# Tuning a nanobody against a bacterial growth inhibitor

The target is a bacterial growth inhibitor: MTSITIYDAGDLVLVAFPHTVGTVATYRPALVIVDNGDSDVLLARVTTQIHQSPYDILISDWRGAGLLAPSVLRLHKLATLEKSLVRRRLGSLQRIDRSSVSEAFGRMLGNW

The starting nanobody, numbered sequentially along its chain: EVQLVESGGGLVQAGGSLRLSCVASGINIGTDTMAWYRQPPGNERDWVATIFGSQLFYADSVKGRFTVSRDNAKNTLYLQMNSLEPEDTATYYCWDYKTYIWGQGTLVTVSS

Predicted complex (target, then binder):
Amino acid sequence: MTSITIYDAGDLVLVAFPHTVGTVATYRPALVIVDNGDSDVLLARVTTQIHQSPYDILISDWRGAGLLAPSVLRLHKLATLEKSLVRRRLGSLQRIDRSSVSEAFGRMLGNW
Amino acid sequence: EVQLVESGGGLVQAGGSLRLSCVASGINIGTDTMAWYRQPPGNERDWVATIFGSQLFYADSVKGRFTVSRDNAKNTLYLQMNSLEPEDTATYYCWDYKTYIWGQGTLVTVSS
């Protein structure tokens, strides 16, 4: 039986980013925004760098989310990536941080 | 190949001090986010401290007693542990955010 992994909105996943010559891969957490059931997934960037744009969110409960360092969500840094680049699921945003994300997307899309 | 190698663990009496080292090879640690974790016997790994650039973050249980630092010339991350308590007994691990690599660990035993 062959299946495609389905991720839930709010999941944190570890994404591999191979270098241009394919030598040493680096990894980065990302937030699942939506998974429509195909081979791609819409992700928002996660970073340990502090950023101050209106759509950057300091994660209140990064340990509960499965992250290994204090982290920031960059909700305006979106990308669709192949699921083959997703190494594994790290966890899921906790309730307080999900509320912050929902509010920020509401502001982002207010006049859409 | 990227490797992190911890050293400096050992047996120490309560109230004593130890300094752990984590030497990186195959990668320049620079200003990378790095962390110390510890795993007490029979328990899960638990977060101790994170360094990001010049910013330092500590678990409440070690705040004021432990200090994380790095020496870029030696490509080394340090953990200075003072006022050690038996509850600090654990295997201590170094972790690098960019590569998601752990060291092999160094055992710290604090006797009463």
């Amino acid at each position: 039986m062959t299946s495609i992994t389905i991720y839930d909105a709010g999941d944190l996943v570890l994404v591999a980013f191979p270098h241009t010559v394919g030598t040493v891969a680096t990894y980065r957490p990302a937030l699942v925004i939506v998974d429509n059931g195909d081979s791609d997934v819409l992700l928002a960037r996660v970073t340990t760098q502090i950023h101050q744009s209106p759509y950057d969110i300091l994660i209140s409960d990064w340990r509960g989310a499965g992250l290994l360092a204090p982290s920031v969500l960059r909700l305006h840094k979106l990308a669709t990536l192949e699921k083959s680049l997703v190494r594994r699921r790290l966890g899921s945003l906790q309730r307080i941080d999900r509320s912050s994300v929902s509010e920020a997307f509401g502001r982002m899309l207010g006049n859409w | 190949e990227v490797q992190l190698v911890e050293s400096g663990g050992g047996l120490v009496q309560a109230g004593g001090s130890l300094r752990l080292s984590c030497v990186a090879s195959g990668i320049n640690i620079g200003t990378d986010t790095m962390a110390w974790y510890r795993q007490p016997p029979g328990n899960e790994r638990d977060w101790v401290a994170t360094i990001f650039g010049s910013q330092l973050f500590y678990a409440d249980s070690v705040k004021g007693r432990f200090t994380v630092s790095r020496d870029n010339a030696k490509n080394t991350l340090y953990l200075q542990m003072n006022s050690l308590e038996p509850e600090d007994t654990a295997t201590y691990y170094c972790w690098d955010y960019k590569t998601y690599i752990w060291g092999q660990g160094t055992l710290v035993t604090v006797s009463s």

All structures and outcomes here come from computation, not experiment.

## 1. p.Lys98Glu/p.Tyr100Phe

In the binder's CDR3, Lys98 touches target Thr26 and shares a backbone hydrogen bond with Tyr27, while Tyr100 lies against target Leu14, Tyr27 and Leu68. Does p.Lys98Glu/p.Tyr100Phe reduce predicted affinity?

Yes, sharply. No reliable pose emerges, and this mutant cannot separate the reversed charge from the missing hydroxyl.

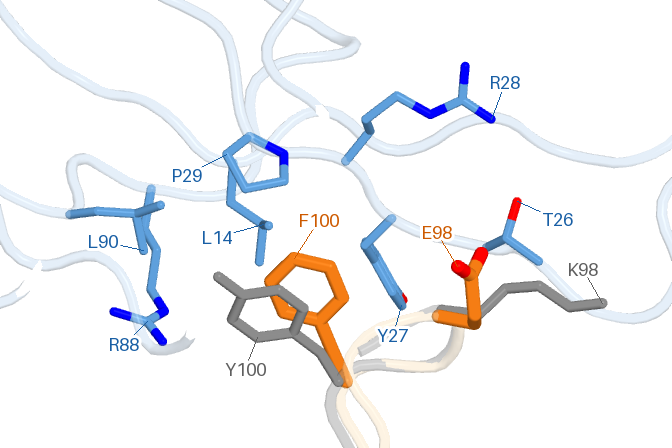
p.Lys98Glu/p.Tyr100Phe overlaid on the earlier pose, with old side chains gray, new ones orange and target residues, including Leu14 and Tyr27, blue. Dashes in these pictures mark polar contacts in a single prediction; only those that persist from model to model count as bonds in the text.

## 2. p.Lys98Glu

Is p.Lys98Glu alone, beside target Thr26 and Tyr27, likely to hurt the interaction?

Yes, the predicted loss is large. The binder again has no dependable placement, suggesting that this site tolerates negative charge poorly.

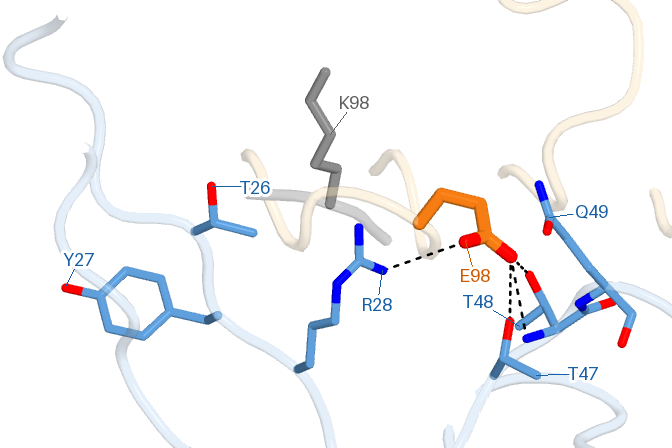
p.Lys98Glu beside target Thr26 and Tyr27.

## 3. p.Tyr97Val

CDR3's Tyr97 rests on target Pro29 and Thr48. Is the valine mutant expected to bind worse?

Yes, far worse. Its pose is uncertain, but a short, nonpolar side chain may be a poor partner for the polar Thr48.

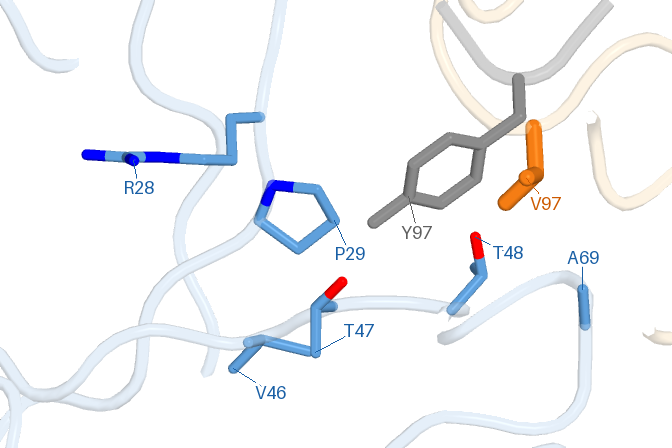
p.Tyr97Val near target Pro29 and Thr48.

## 4. p.Thr33Asn

CDR1's Thr33 touches and hydrogen-bonds to target Thr48. Is asparagine a good or bad idea for binding?

Bad: predicted binding drops steeply, with no convincing pose. Asparagine is also polar, so threonine's particular shape and reach probably matter.

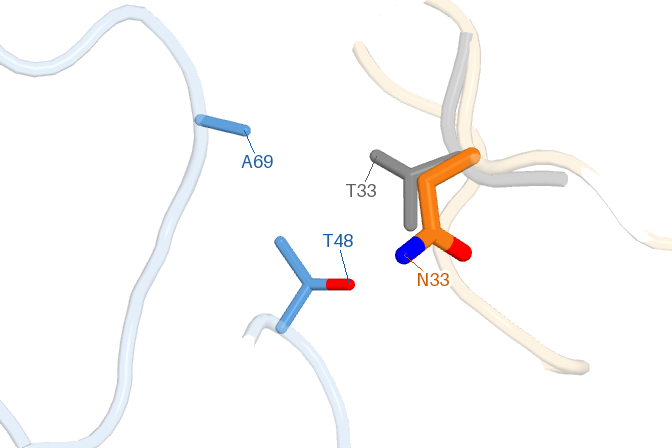
p.Thr33Asn overlaid on the earlier pose near target Thr48 and Ala69.

## 5. p.Trp95Phe/p.Tyr100Val

CDR3's Trp95 and Tyr100 both press on target Leu68. Is shrinking them to phenylalanine and valine enhancing, neutral or detrimental?

Strongly detrimental, by prediction. No trustworthy pose results. Smaller side chains may leave the hydrophobic Leu68 uncovered, though neither substitution can be singled out.

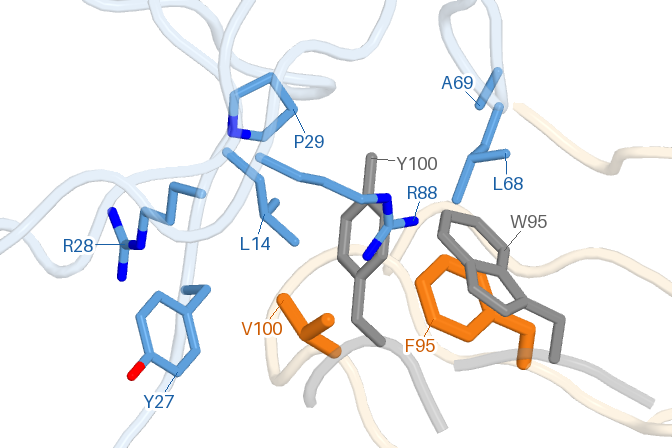
p.Trp95Phe/p.Tyr100Val near target Leu14, Tyr27 and Leu68.

## 6. p.Phe57Gln/p.Lys98Arg

CDR2's Phe57 sits on target Pro70, and binder Lys98 on target Thr26. Does p.Phe57Gln/p.Lys98Arg weaken or strengthen the modelled association?

It strengthens it, and this mutant becomes the running best. Gln57 only grazes target Thr48, Ile50 and Pro70, while Arg98 keeps the backbone bond. Binder Gln55 gains a hydrogen bond to target Ile50's backbone, though binder Thr50 and Phe52 lose some packing. CDR2 may be settling more favorably, but this mutant alone credits neither substitution.

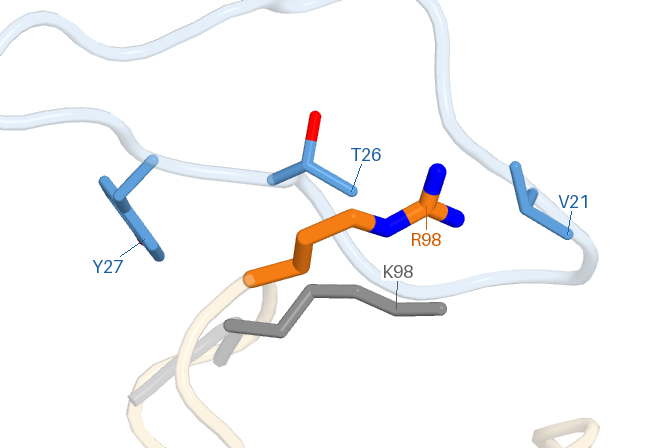
p.Lys98Arg near target Val21, Thr26 and Tyr27.

## 7. p.Tyr97Thr/p.Thr99His

Binder Tyr97 meets target Pro29 and Thr48, and its neighbor Thr99 now touches target Val24. Does p.Tyr97Thr/p.Thr99His reduce computed affinity?

Yes, greatly, leaving no reliable pose. Threonine branches near the backbone as valine does and may fit position 97 just as poorly, but histidine could also be responsible.

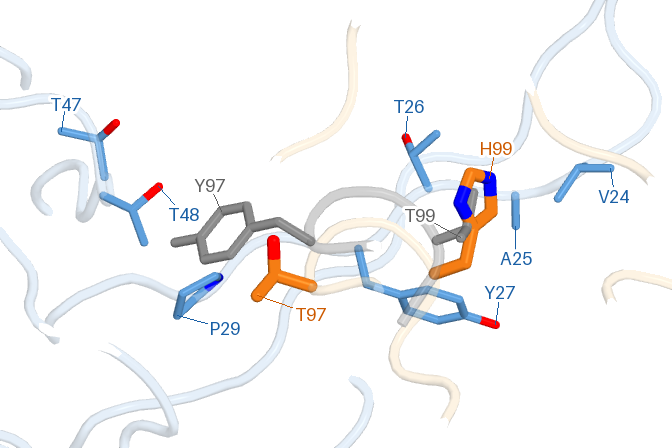
p.Tyr97Thr/p.Thr99His near target Val24, Pro29 and Thr48.

## 8. p.Phe52Ile/p.Tyr97Phe

CDR2's Phe52 leans on target Gln49, and binder Tyr97 on target Pro29 and Thr48. Is p.Phe52Ile/p.Tyr97Phe likely to hurt?

Yes, predicted binding suffers badly. Ile52 touches target Thr48 and Gln49, Phe97 trades target Pro29 for Ala69, and binder Thr33 loses its hydrogen bond. Together, the substitutions may leave target Thr48 in overly nonpolar surroundings.

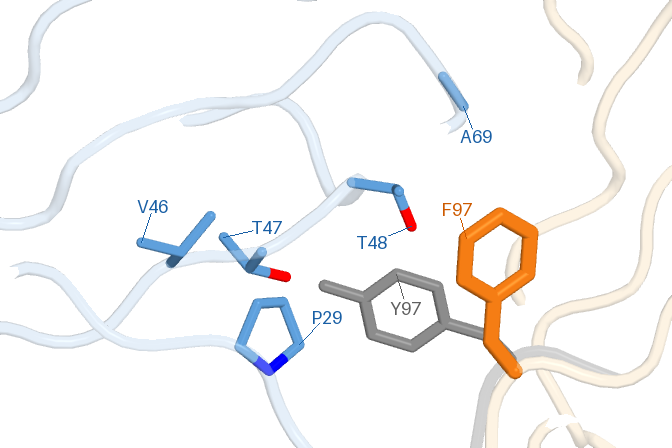
p.Tyr97Phe near target Pro29, Thr48 and Ala69.

## 9. p.Phe52Thr

With threonine replacing the binder's Phe52 ring against target Gln49, is the mutant expected to bind worse?

No, better, and it becomes the running best. Thr52 keeps the Gln49 contact and adds a hydrogen bond to target Thr48. A small polar side chain seems to suit this polar stretch of loop.

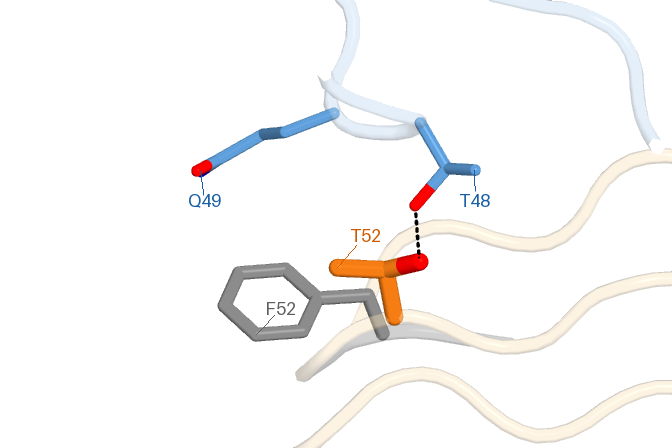
p.Phe52Thr beside target Thr48 and Gln49.

## 10. p.Gln55Arg

CDR2's Gln55 lies against target Ile50 and hydrogen-bonds to its backbone. Arginine here: good idea or bad?

Good: predicted affinity rises greatly, and the substitution joins the running best. Arg55 still covers Ile50 but bonds to target Thr48's backbone instead. Binder Thr50 regains target Pro70, while binder Thr52 loses its hydrogen bond. Arginine's length probably lets it lie along a hydrophobic residue while reaching a backbone carbonyl.

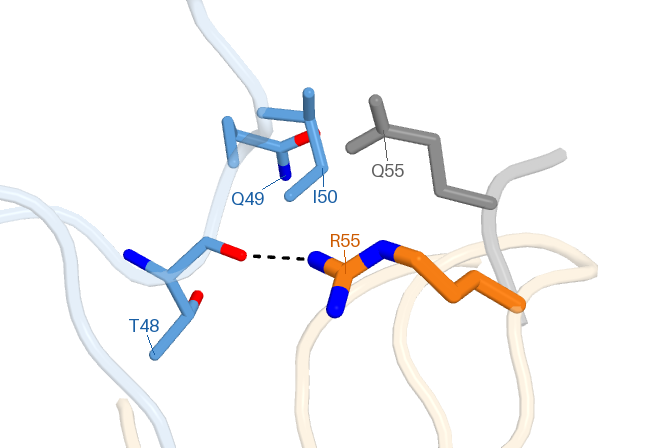
p.Gln55Arg beside target Thr48, Gln49 and Ile50.

## 11. p.Gly26Lys/p.Thr99Ala

CDR1's Gly26 skims target Val24, and CDR3's Thr99 brushes target Val24, Ala25 and Tyr27. Is p.Gly26Lys/p.Thr99Ala enhancing, neutral or detrimental?

Detrimental to computed affinity. Lys26 still skims Val24, and Ala99 brushes only Tyr27. Some packing is even gained elsewhere, so the contacts do not explain the decline.

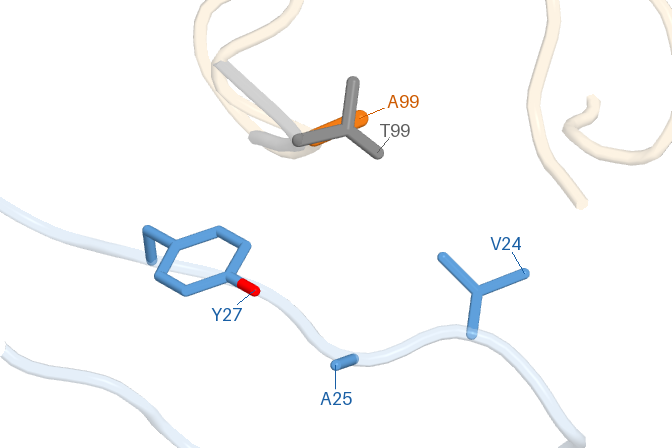
p.Thr99Ala near target Val24, Ala25 and Tyr27.

## 12. p.Tyr97Leu

Does replacing binder Tyr97 with leucine, against target Pro29 and Thr48, weaken or strengthen the predicted association?

It weakens it severely. Leu97 touches both residues, so the contacts offer no explanation, and hydrophobic packing alone is apparently not enough.

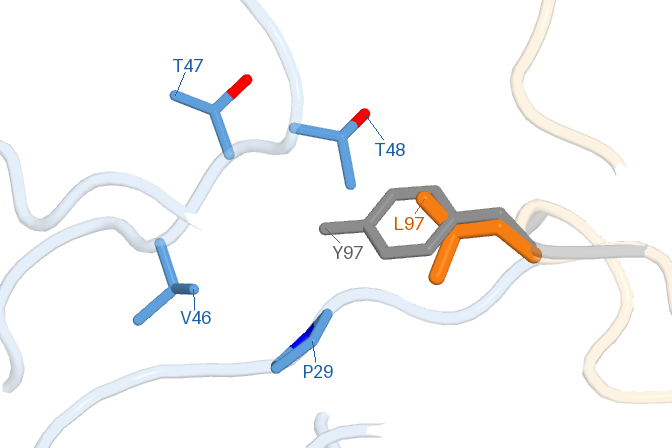
p.Tyr97Leu near target Pro29 and Thr48.

## 13. p.Leu56Thr

CDR2's Leu56 has no lasting contact with the target. Does threonine reduce predicted affinity?

No, it stays about the same, and the running best is unchanged. Thr56 makes no steady contact either, which probably explains the indifference.

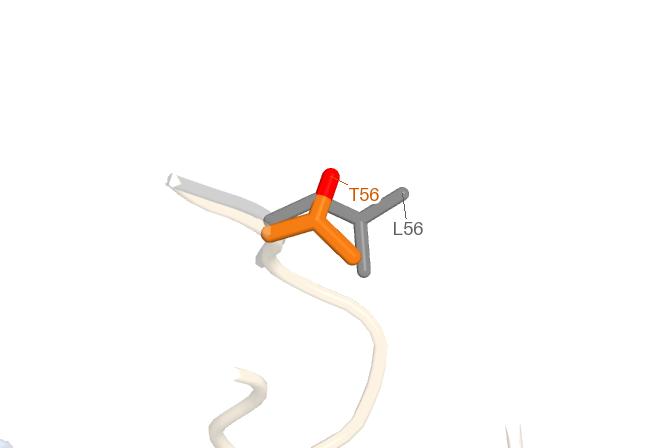
p.Leu56Thr, with no target residue close enough to draw.

## 14. p.Arg98Lys

Binder Arg98 touches target Thr26 and pairs with Tyr27 through the backbone. Is returning to lysine likely to hurt?

No, the modelled interaction is about the same, and Arg98 stays. Lysine keeps both contacts. This hints that p.Phe57Gln drove the gain in mutant 6, although the binder has changed since then.

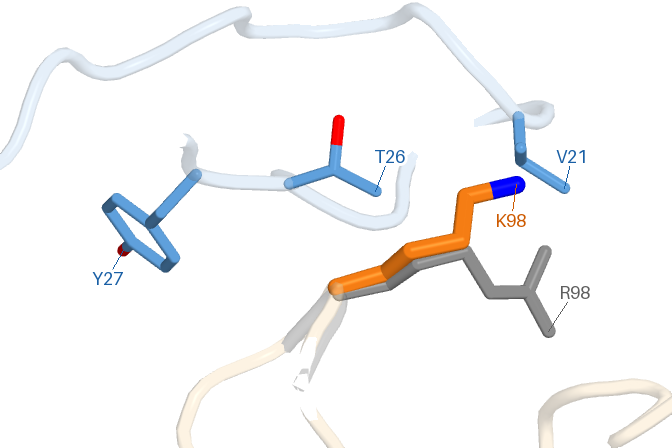
p.Arg98Lys near target Thr26 and Tyr27.

## 15. p.Thr52Leu

Binder Thr52 now only grazes target Thr48 and Gln49. Is the leucine mutant expected to bind worse?

Yes, much worse, even though Leu52 packs against Thr48. As with phenylalanine, hydrophobic bulk seems ill suited to this polar spot.

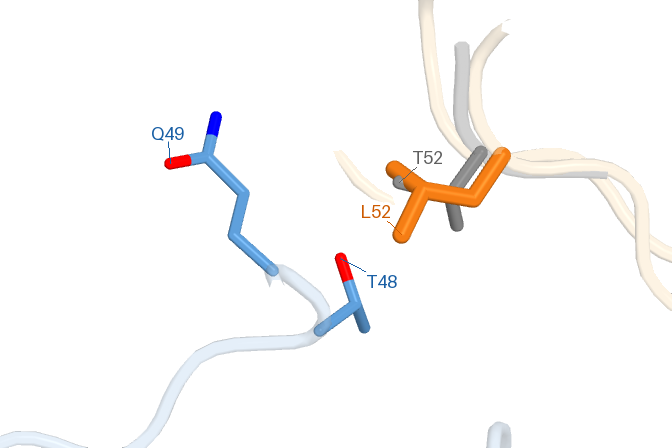
p.Thr52Leu beside target Thr48 and Gln49.

## 16. p.Tyr100Phe

Binder Tyr100 spans target Leu14, Tyr27 and Leu68. Is removing its hydroxyl a good or bad idea?

Bad: predicted binding drops. Phe100 keeps both leucines but exchanges target Tyr27 for Leu90, so the hydroxyl may help orient the ring.

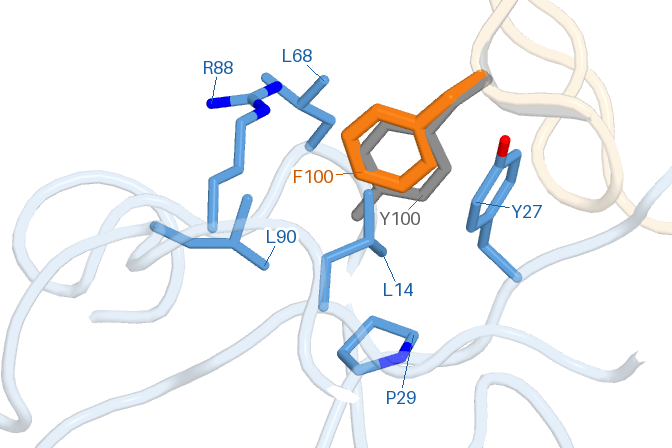
p.Tyr100Phe among target Leu14, Tyr27, Leu68 and Leu90.

## 17. p.Tyr97Asn

Is asparagine in place of binder Tyr97, over target Pro29 and Thr48, enhancing, neutral or detrimental?

Roughly neutral, by prediction, and Tyr97 stays. Asn97 makes only glancing contact with target Tyr27 and Thr48, so packing does not explain the tolerance. Perhaps a polar tip, which tyrosine and asparagine share, matters more than size.

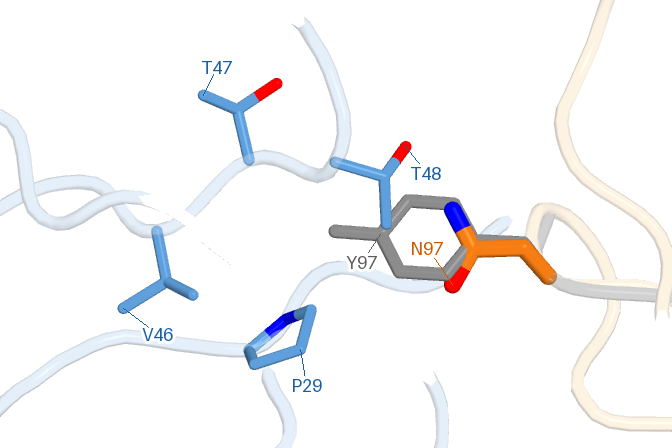
p.Tyr97Asn near target Pro29 and Thr48.

## 18. p.Arg98Leu

Binder Arg98 carries a positive charge beside target Thr26 and Tyr27. Does uncharged leucine weaken or strengthen the computed association?

Neither, appreciably, and Arg98 is retained. Leu98 loses the Thr26 contact but keeps the backbone bond to Tyr27, which probably matters more than positive charge.

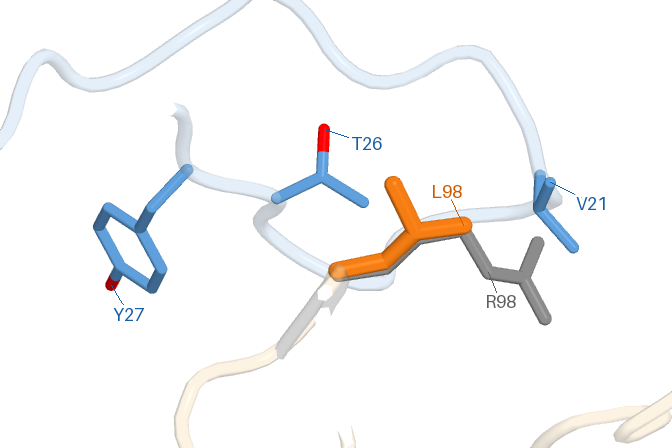
p.Arg98Leu near target Thr26 and Tyr27.

## 19. p.Tyr100Ile

Does swapping binder Tyr100 for isoleucine, amid target Leu14, Tyr27 and Leu68, reduce predicted affinity?

Yes, by a wide margin. Ile100 keeps only Tyr27, suggesting that it takes a broad aromatic ring to reach both leucines.

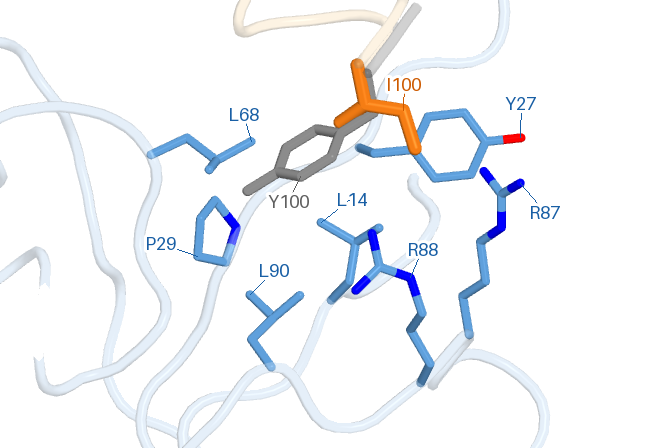
p.Tyr100Ile among target Leu14, Tyr27 and Leu68.

## What the target wants

The best design carries p.Phe52Thr/p.Gln55Arg/p.Phe57Gln/p.Lys98Arg, has a confidently modelled interface and is predicted to bind far better than the start: EVQLVESGGGLVQAGGSLRLSCVASGINIGTDTMAWYRQPPGNERDWVATITGSRLQYADSVKGRFTVSRDNAKNTLYLQMNSLEPEDTATYYCWDYRTYIWGQGTLVTVSS

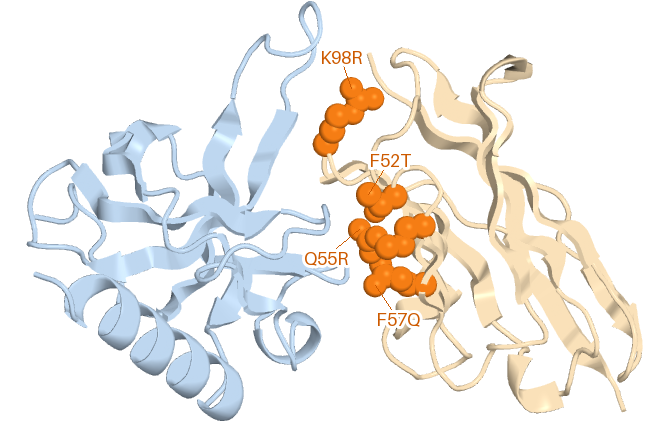
The final complex, with the target pale blue, the binder pale orange and the substituted side chains as orange spheres.

Along the target loop from Thr48 to Ile50, the predictions favor polar binder residues of particular shapes: threonine at 33 and 52, and a long arginine at 55 that reaches the backbone. Glutamine probably helps at 57. Around target Leu68, they favor large aromatics, with Tyr100 and probably Trp95.

Binder position 97 accepts tyrosine or asparagine, and position 98 keeps its backbone bond to target Tyr27 as lysine, arginine or leucine. The framework, left untested, also lines the interface: Tyr37 bonds to target Leu68's backbone, Asp46 forms a salt bridge with target Arg63, and Trp47 rests on target Trp62 and Pro70.

The predictions disfavor asparagine at binder position 33, hydrophobic bulk at 52, valine or leucine at 97, glutamate at 98, and losing either the hydroxyl or the ring at 100.